# Nanobody substitutions against a carboxymuconolactone decarboxylase-like protein

The target was a carboxymuconolactone decarboxylase-like domain-containing protein, possibly a single domain of it, and the binder was a 123-residue nanobody (VHH).

Target sequence: MTDFPSHDIDSAPDASKPLLENSQKAFGRLPGLHKVMAESPQVLEGYQVLHKLFTETAFDADEMTVVWQAINVEHECHYCVPAHTGIAKRMKVSDEISDALRDETALPTAKLEALRTFTLRMLRGRGNVTDAQMKEFFNAGYGHRAVLDVILGLAQKTMSNYINHVAETPLDEPVKPLAWTRGKTPVTA

Starting nanobody: EVQLLESGGGEVQPGGSLRLSCAASGFLSRNSYMSWYRQAPGKQREWVSTIDWNGKTNYAESVKGRFTISRDNAKNTLYLQMSSLRAEDTAVYYCARLDLADLWLFGEGSDVWGQGTLVTVKP

This is the structural model for those sequences.
């Protein structure tokens, strides 16, 4: 049985109740992801802290979106890709960047492309990037802090991507128009 | 608690310039994106420009090339330099703080808004 509870504040474990109350205040409603995570108060708190810390890095809105969405797309997270498309719109990240991330096409700058490439190398290689790959990333204008901040983003999104896979978290209503399936070729008649 | 106070509005001729200021009292974190919005009478509030803590800027298409957002982190002050003003720029201009740590598609609960300053471009 894979049915995970989708808690509200009343049904949640006592330790999750204040964490969900904070989400309700911040967002005006409970994200489906937080309602699933609430079964484990440590997971919900850990995710909220990781999110906050990632937004405090030196990455700007475009760069945060590249890191998040590269991971979300690679993990094929059907919940997170639409959610982060919505977040990108609120951060005023262009639709060009979001479309390139969702469709896995070229990003508008070489620096953003280098960030996506390095993020995917870190993810796919389970941390085993080569010296040449590291140098390529540095030559694009990033430093050691950015390497660690990519890993911070990996920690955040692996947690949410895997939880959404096992729980089959439904899309939140406001992002249903942004629903996403990984793929490049339309089904031919 | 962050409080925002706009100033610098007024009447101006078409093609003229104004500089808006937004003084923030209280602490602004690295998570704080500062923005200008505007609302013409009877219209919905629309986004104008955003600047992050590192100074990276973004603009609505309708104001690109005419408006410049900037911030002085030492003074906790946000600016909007408006030039080549047009009648359709007439609006109440608001500054706002977005907290990225609490950002979600449908959440505006942590946003902080100023009271607004009126800009009138004479016909």
């Amino acid at each position: 049985m894979t049915d995970f509870p989708s808690h509200d504040i009343d049904s949640a474990p006592d330790a999750s109740k204040p964490l969900l109350e904070n989400s309700q205040k911040a967002f005006g409603r409970l994200p489906g992801l937080h309602k699933v995570m609430a079964e484990s108060p440590q997971v919900l708190e850990g995710y909220q802290v990781l999110h906050k810390l990632f937004t405090e890095t030196a990455f700007d809105a475009d760069e945060m979106t590249v890191v998040w969405q590269a991971i979300n797309v690679e993990h094929e997270c059907h919940y997170c890709v639409p959610a982060h498309t919505g977040i990108a719109k609120r951060m005023k990240v262009s639709d060009e960047i979001s479309d390139a991330l969702r469709d896995e096409t070229a990003l508008p700058t070489a620096k953003l492309e280098a960030l996506r490439t390095f993020t995917l190398r870190m993810l796919r290689g389970r941390g085993n990037v080569t010296d040449a790959q590291m140098k390529e990333f540095f030559n694009a204008g990033y430093g050691h802090r950015a390497v660690l901040d990519v890993i911070l983003g990996l920690a955040q999104k692996t947690m949410s991507n895997y939880i959404n896979h096992v729980a089959e978290t439904p899309l939140d209503e406001p992002v249903k128009p942004l629903a996403w399936t990984r793929g490049k070729t339309p089904v031919t008649a | 608690e962050v409080q925002l106070l706009e100033s610098g509005g007024g009447e101006v001729q078409p093609g003229g310039s104004l500089r808006l200021s937004c003084a923030a009292s209280g602490f602004l974190s690295r998570n704080s994106y500062m923005s200008w919005y505007r609302q013409a009478p009877g219209k919905q509030r629309e986004w104008v420009s955003t600047i992050d803590w590192n100074g990276k800027t973004n603009y609505a298409e309708s104001v690109k090339g005419r408006f410049t957002i900037s911030r002085d982190n030492a003074k906790n002050t946000l600016y909007l330099q408006m030039s080549s003003l047009r009648a359709e720029d007439t609006a109440v201009y608001y500054c706002a703080r977005l907290d990225l740590a609490d950002l979600w598609l449908f959440g505006e609960g942590s946003d902080v808004w100023g009271q607004g300053t009126l800009v009138t471009v004479k016909p």

The site was largely helical. It mixed nonpolar target residues such as F27, M64, M91 and P174 with polar and charged ones such as H51, T55, D62 and R90. Numbering runs sequentially along each chain and follows no antibody scheme. All structures and binding effects here were computed and would need confirming by experiment.

## The CDR3 loop

Trial 1 placed L105K in the starting design, and the predicted affinity for the target fell. Neither version could be positioned reliably on the target, so no contacts explained the drop. The start remained the running best.

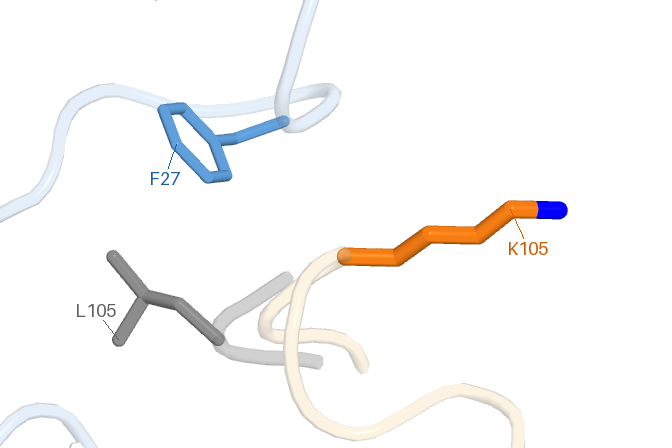
L105K near target F27, with the old binder laid onto the new pose; close-ups show the old side chain in gray, the new one in orange and target residues in blue. The close-ups each come from a single predicted structure, whose polar contacts are dashed; the discussion ignores those that don't recur across predictions.

In trial 2, the G109M variant was predicted to be a weaker binder than the running best. A flexible glycine had become a long, nonpolar methionine, but the binding geometry was uncertain with either, leaving the cause unknown.

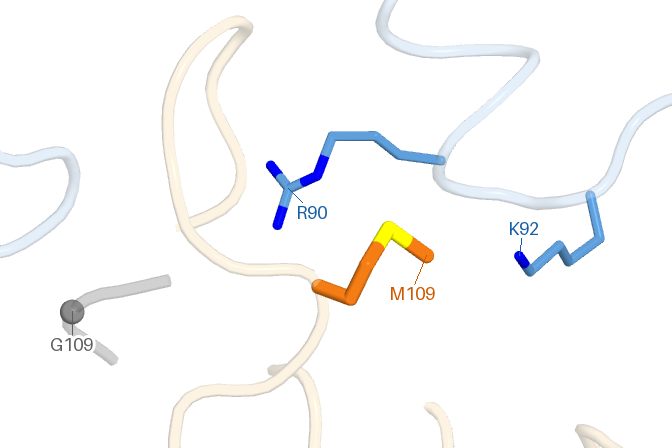
G109M near target R90 and K92, with the old binder laid onto the new pose.

For G107Y, in trial 3, the computed affinity improved. The nanobody now took up a defined pose, with the backbone of Y107 hydrogen-bonded to target R90 and the residue resting against target P174. The ring may have helped settle the loop by supplying a packing surface that glycine lacks. G107Y was carried forward.

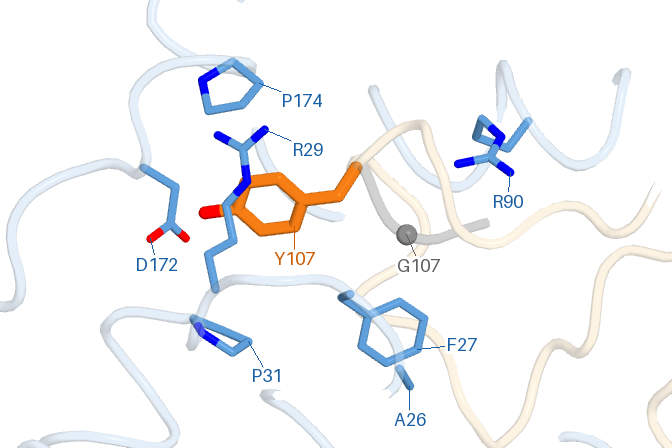
G107Y among target residues including F27, R90 and P174.

With D111L introduced in trial 4, the predicted affinity fell sharply. Binder D111 had formed a salt bridge with target R90, whereas the leucine variant had no dependable pose. Leucine cannot pair with arginine's positive charge, which suggests that the bridge helped anchor CDR3. The aspartate was retained.

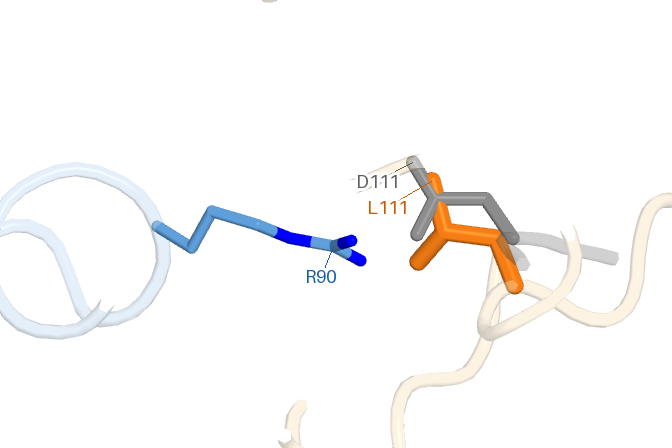
D111L beside target R90.

## CDR1 and the middle of CDR3

The N31S variant of trial 5 was modelled as a far stronger binder than the running best, and replaced it. In CDR1, N31 had hydrogen-bonded to target T55, while serine simply sat against it. Elsewhere, binder L105 gained contact with target A83, and binder F106 left target G86. The smaller side chain may have fitted better, although these changes did not readily explain so large a gain.

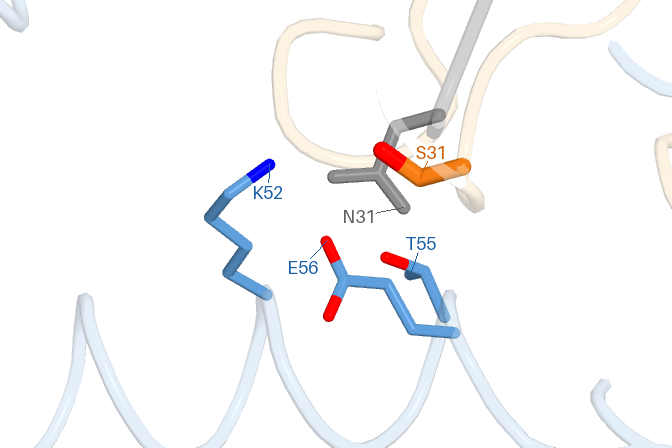
N31S with target K52, T55 and E56.

For the reversion Y107G, in trial 6, the predicted affinity declined. Y107 had lain along target A26, F27 and G28 and made a backbone hydrogen bond to R90, but glycine only grazed that surface. Binder S110 also lost its hold on target A26. New contacts from binder L100, L103 and W104 apparently did not compensate, and the tyrosine stayed.

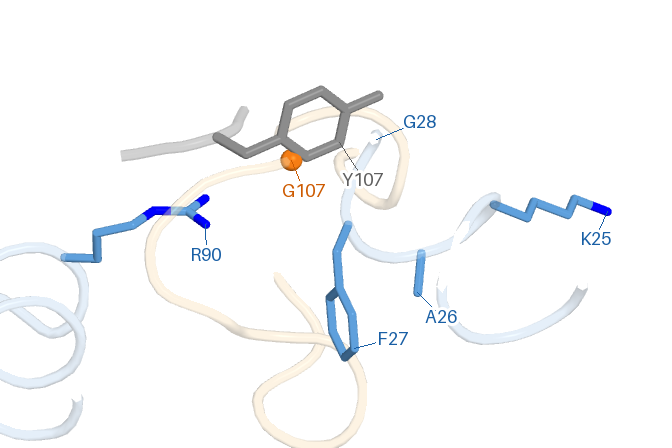
Y107G with target A26, F27, G28 and R90.

With F106Y introduced in trial 7, the computed affinity held steady. F106 had touched target K89 and P174, while tyrosine touched G86, K89 and R90. Neighboring CDR3 residues gained some contacts and lost others. The added hydroxyl found no hydrogen-bond partner on the target, and the exchange seemed roughly even. It was not kept.

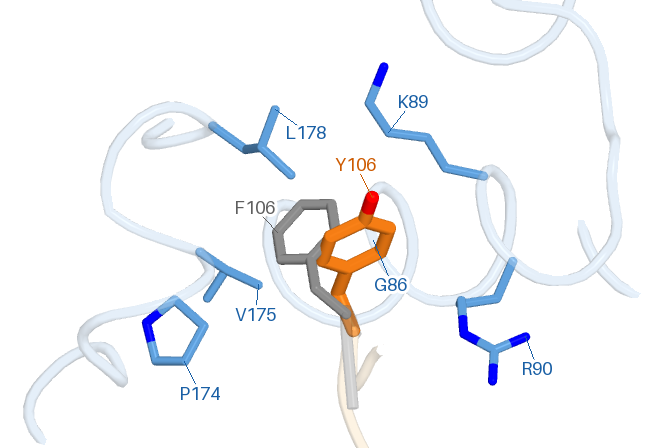
F106Y with target G86, K89, R90 and P174.

Set against the running best, the L103N variant of trial 8 was predicted to be a much weaker binder. L103 had leaned on target R90, and with asparagine the complex was no longer well defined. Arginine has a nonpolar stem beneath its charged tip, which probably suited leucine better than a polar amide.

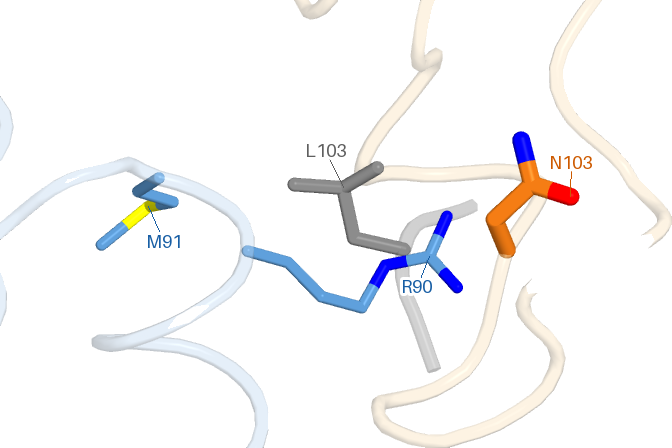
L103N beside target R90 and M91.

For R30Y, in trial 9, the expected affinity declined steeply. R30 in CDR1 had lain against target E56, and the tyrosine variant could not be placed with confidence. A flexible, positive side chain may have suited this acidic neighbor better than a rigid, neutral ring, even without a salt bridge.

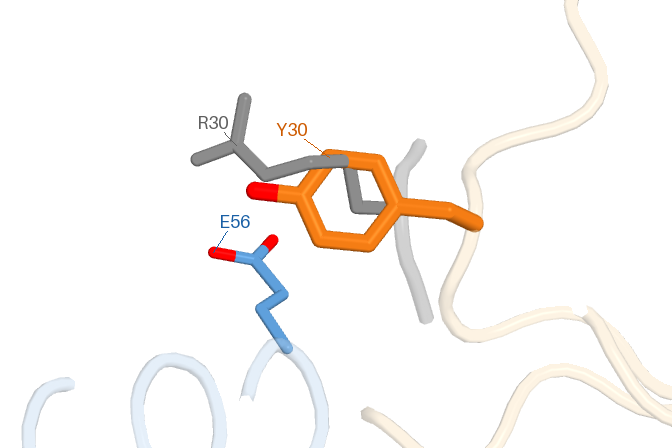
R30Y beside target E56.

With L100Q+A101S introduced in trial 10, the modelled affinity fell a long way. Binder L100 had nestled among target T55, M64 and M91, and binder A101 had met target K52. The variant had no reliable pose. Putting polar groups into this packing was a plausible cost, but neither substitution was tested alone. The running best still carried only G107Y+N31S.

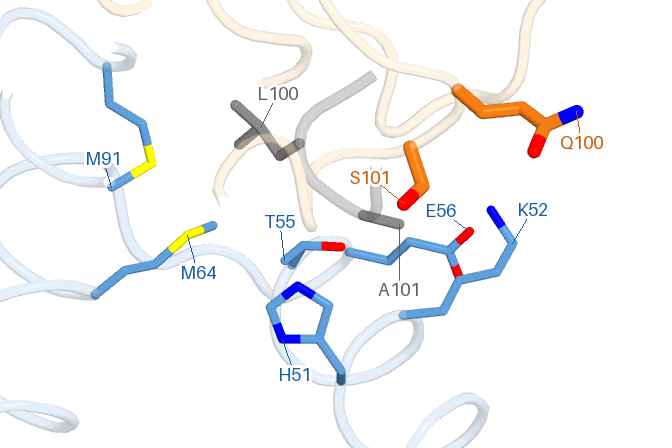
L100Q+A101S with target K52, T55, M64 and M91, the variant laid onto the earlier design's pose.

The Y33L variant of trial 11 was computed to be a stronger binder than the running best, and was carried forward. Y33 in CDR1 had contacted target A61, whereas leucine met M91, a suitable nonpolar partner. In CDR3, the backbones of L100 and L103 gained hydrogen bonds to target H51, and L98 reached target R90, while binder W104 and L105 lost some packing. The benefit could have come from the leucine's own contact or from the shift in CDR3.

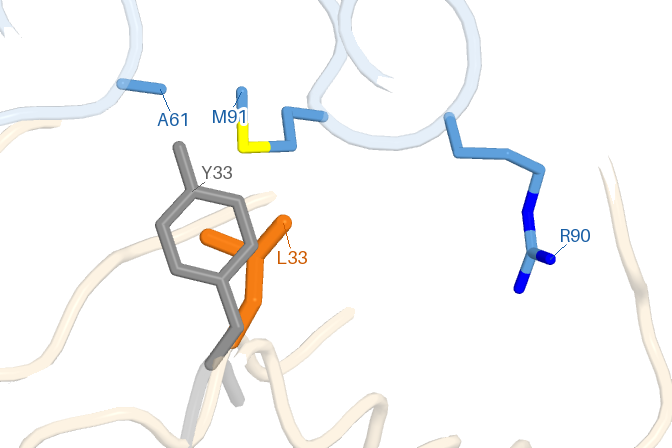
Y33L with target A61, R90 and M91.

For Y107W, in trial 12, the predicted affinity was about unchanged. Tyrosine at this stage touched target F27 and R29 and hydrogen-bonded to R29. Tryptophan lay against target R29 and P174, and kept the backbone hydrogen bond to R90. Either aromatic side chain appeared able to serve here, and Y107 was retained.

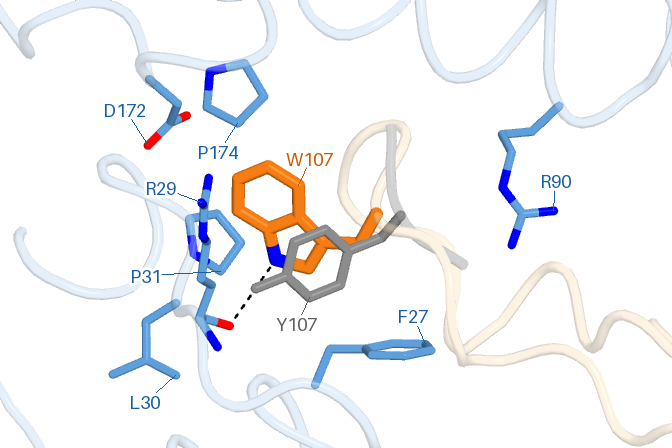
Y107W with target F27, R29, R90 and P174.

## CDR2 and the latter part of CDR3

With K56N+N58K introduced in trial 13, the predicted affinity rose. In CDR2, K56 had formed salt bridges with target D60 and D62, while N56 merely rested on D60. The new K58 took over the bridge to target D62, kept the hydrogen bond that N58 had made to the backbone of target K92, and also packed against that residue. Binder N54 gained a hydrogen bond to the backbone of target T57, although binder L33 lost contact with target M91. The positive charge may have been better placed at 58, but neither substitution could be credited alone. Both entered the running best.

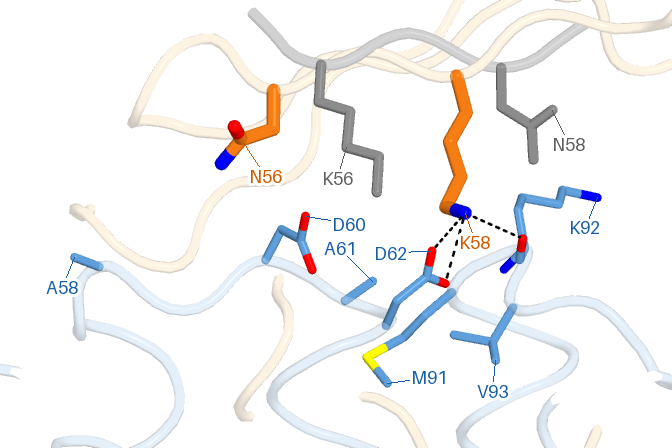
K56N+N58K with target D60, D62 and K92.

The E108D variant of trial 14 was predicted to bind about as well as the running best. Both glutamate and the shorter aspartate only brushed target R90, so the length of this CDR3 side chain probably mattered little. E108 stayed.

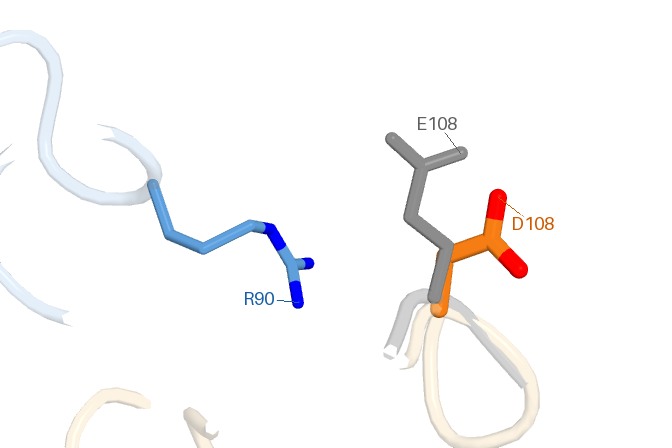
E108D near target R90.

For W104E, in trial 15, the computed affinity held steady. Tryptophan had covered target F27, P31 and A83. Glutamate instead met target F27, H34 and H51, with a hydrogen bond to H34, and binder L105 and F106 picked up further packing. These gains may have offset the loss of the large ring. The substitution was not adopted.

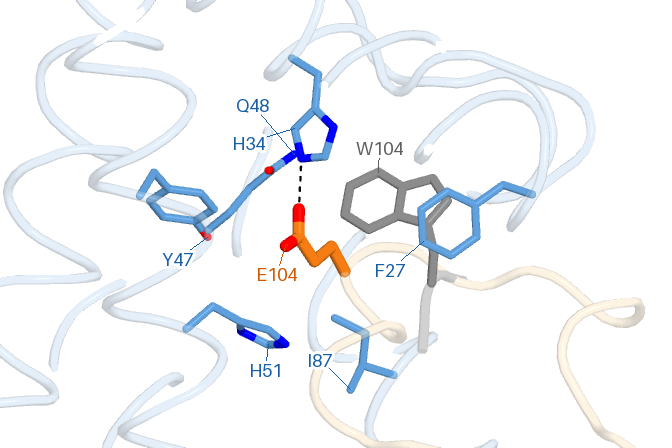
W104E with target F27, H34 and H51, the old binder laid onto the new pose.

With K58W introduced in trial 16, the expected affinity dropped heavily. The lysine's salt bridge to target D62 disappeared, along with its hydrogen bond and packing at target K92. Tryptophan only skimmed target D60, A61 and D62. A bulky, uncharged ring seemed a poor match for this acidic patch, and K58 was retained.

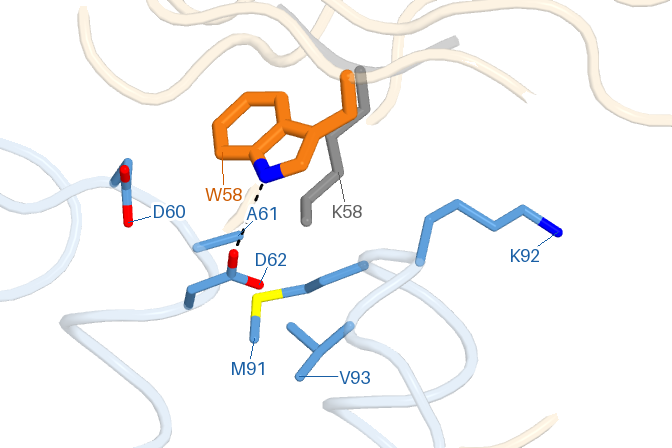
K58W with target D60, A61, D62 and K92.

Set against the running best, the L103I+L105Y variant of trial 17 was modelled as an equivalent binder. Isoleucine preserved the contact of L103 with target R90 and added I87, consistent with a preference for nonpolar residues at 103. Tyrosine preserved the contact of L105 with target V175 and added G86, D172 and P174. The broader contact brought no net gain, and the pair was not kept.

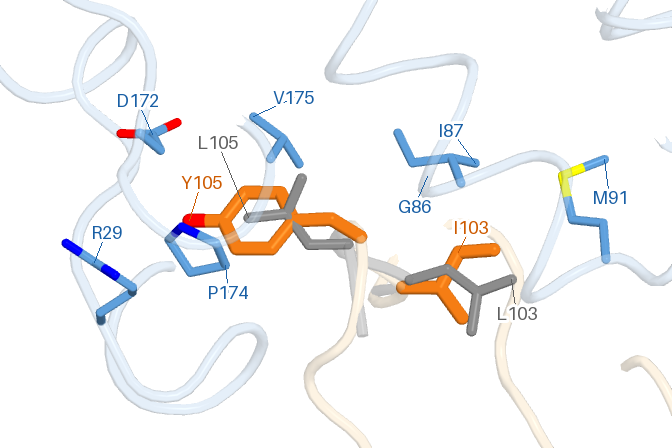
L103I+L105Y with target G86, I87, D172, P174 and V175.

For D111E, in trial 18, the predicted affinity stayed level. Glutamate formed a salt bridge with target R90 just as aspartate had. Together with D111L, this suggested that the negative charge mattered more than side-chain length. D111 remained.

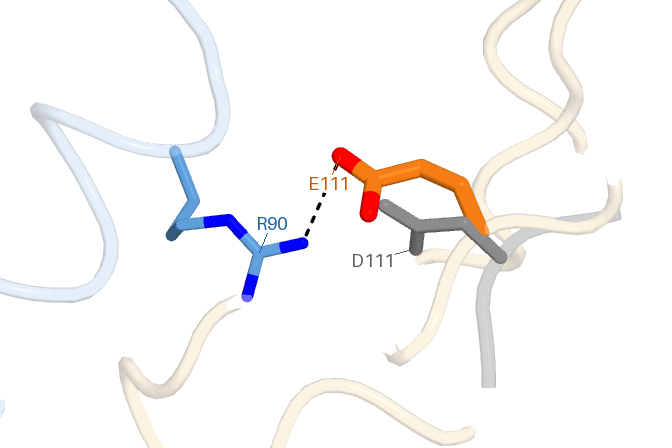
D111E beside target R90.

## The whole interface

The overall best design was the one from trial 13, carrying N31S+Y33L+K56N+N58K+G107Y. It was predicted to bind far better than the start, and its interface was modelled with confidence.

Final nanobody: EVQLLESGGGEVQPGGSLRLSCAASGFLSRSSLMSWYRQAPGKQREWVSTIDWNGNTKYAESVKGRFTISRDNAKNTLYLQMSSLRAEDTAVYYCARLDLADLWLFYEGSDVWGQGTLVTVKP

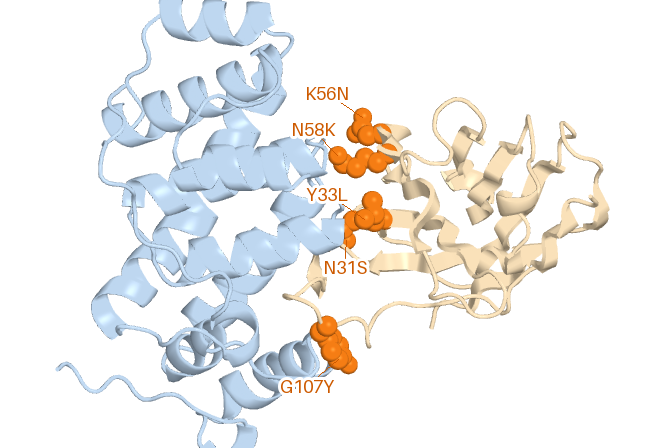
The final complex, with the target in pale blue, the binder in pale orange and the side chains that differ from the start as orange spheres.

The predictions favored a binder that surrounded target R90, with an acidic side chain at 111, an aliphatic one at 103 and an aromatic residue at 107 whose backbone hydrogen-bonded to the arginine. In CDR2 they favored lysine at 58, paired with asparagine at 56, to engage target D62 and K92. In CDR1 they preferred arginine at 30 beside target E56, a small serine at 31 against target T55, and leucine over tyrosine at 33. Binder L100, against target M64 and M91, and its neighbor A101 were best left nonpolar, though they were tested only together.

The predictions went most strongly against removing the charge at binder positions 30, 58 or 111, and against polar replacements at 103 or at 100 and 101 jointly. Glycine at 107 was also disfavored, as were lysine at 105 and methionine at 109 in the starting design. Positions 104, 106 and 108 tolerated the substitutions tried, with no predicted benefit.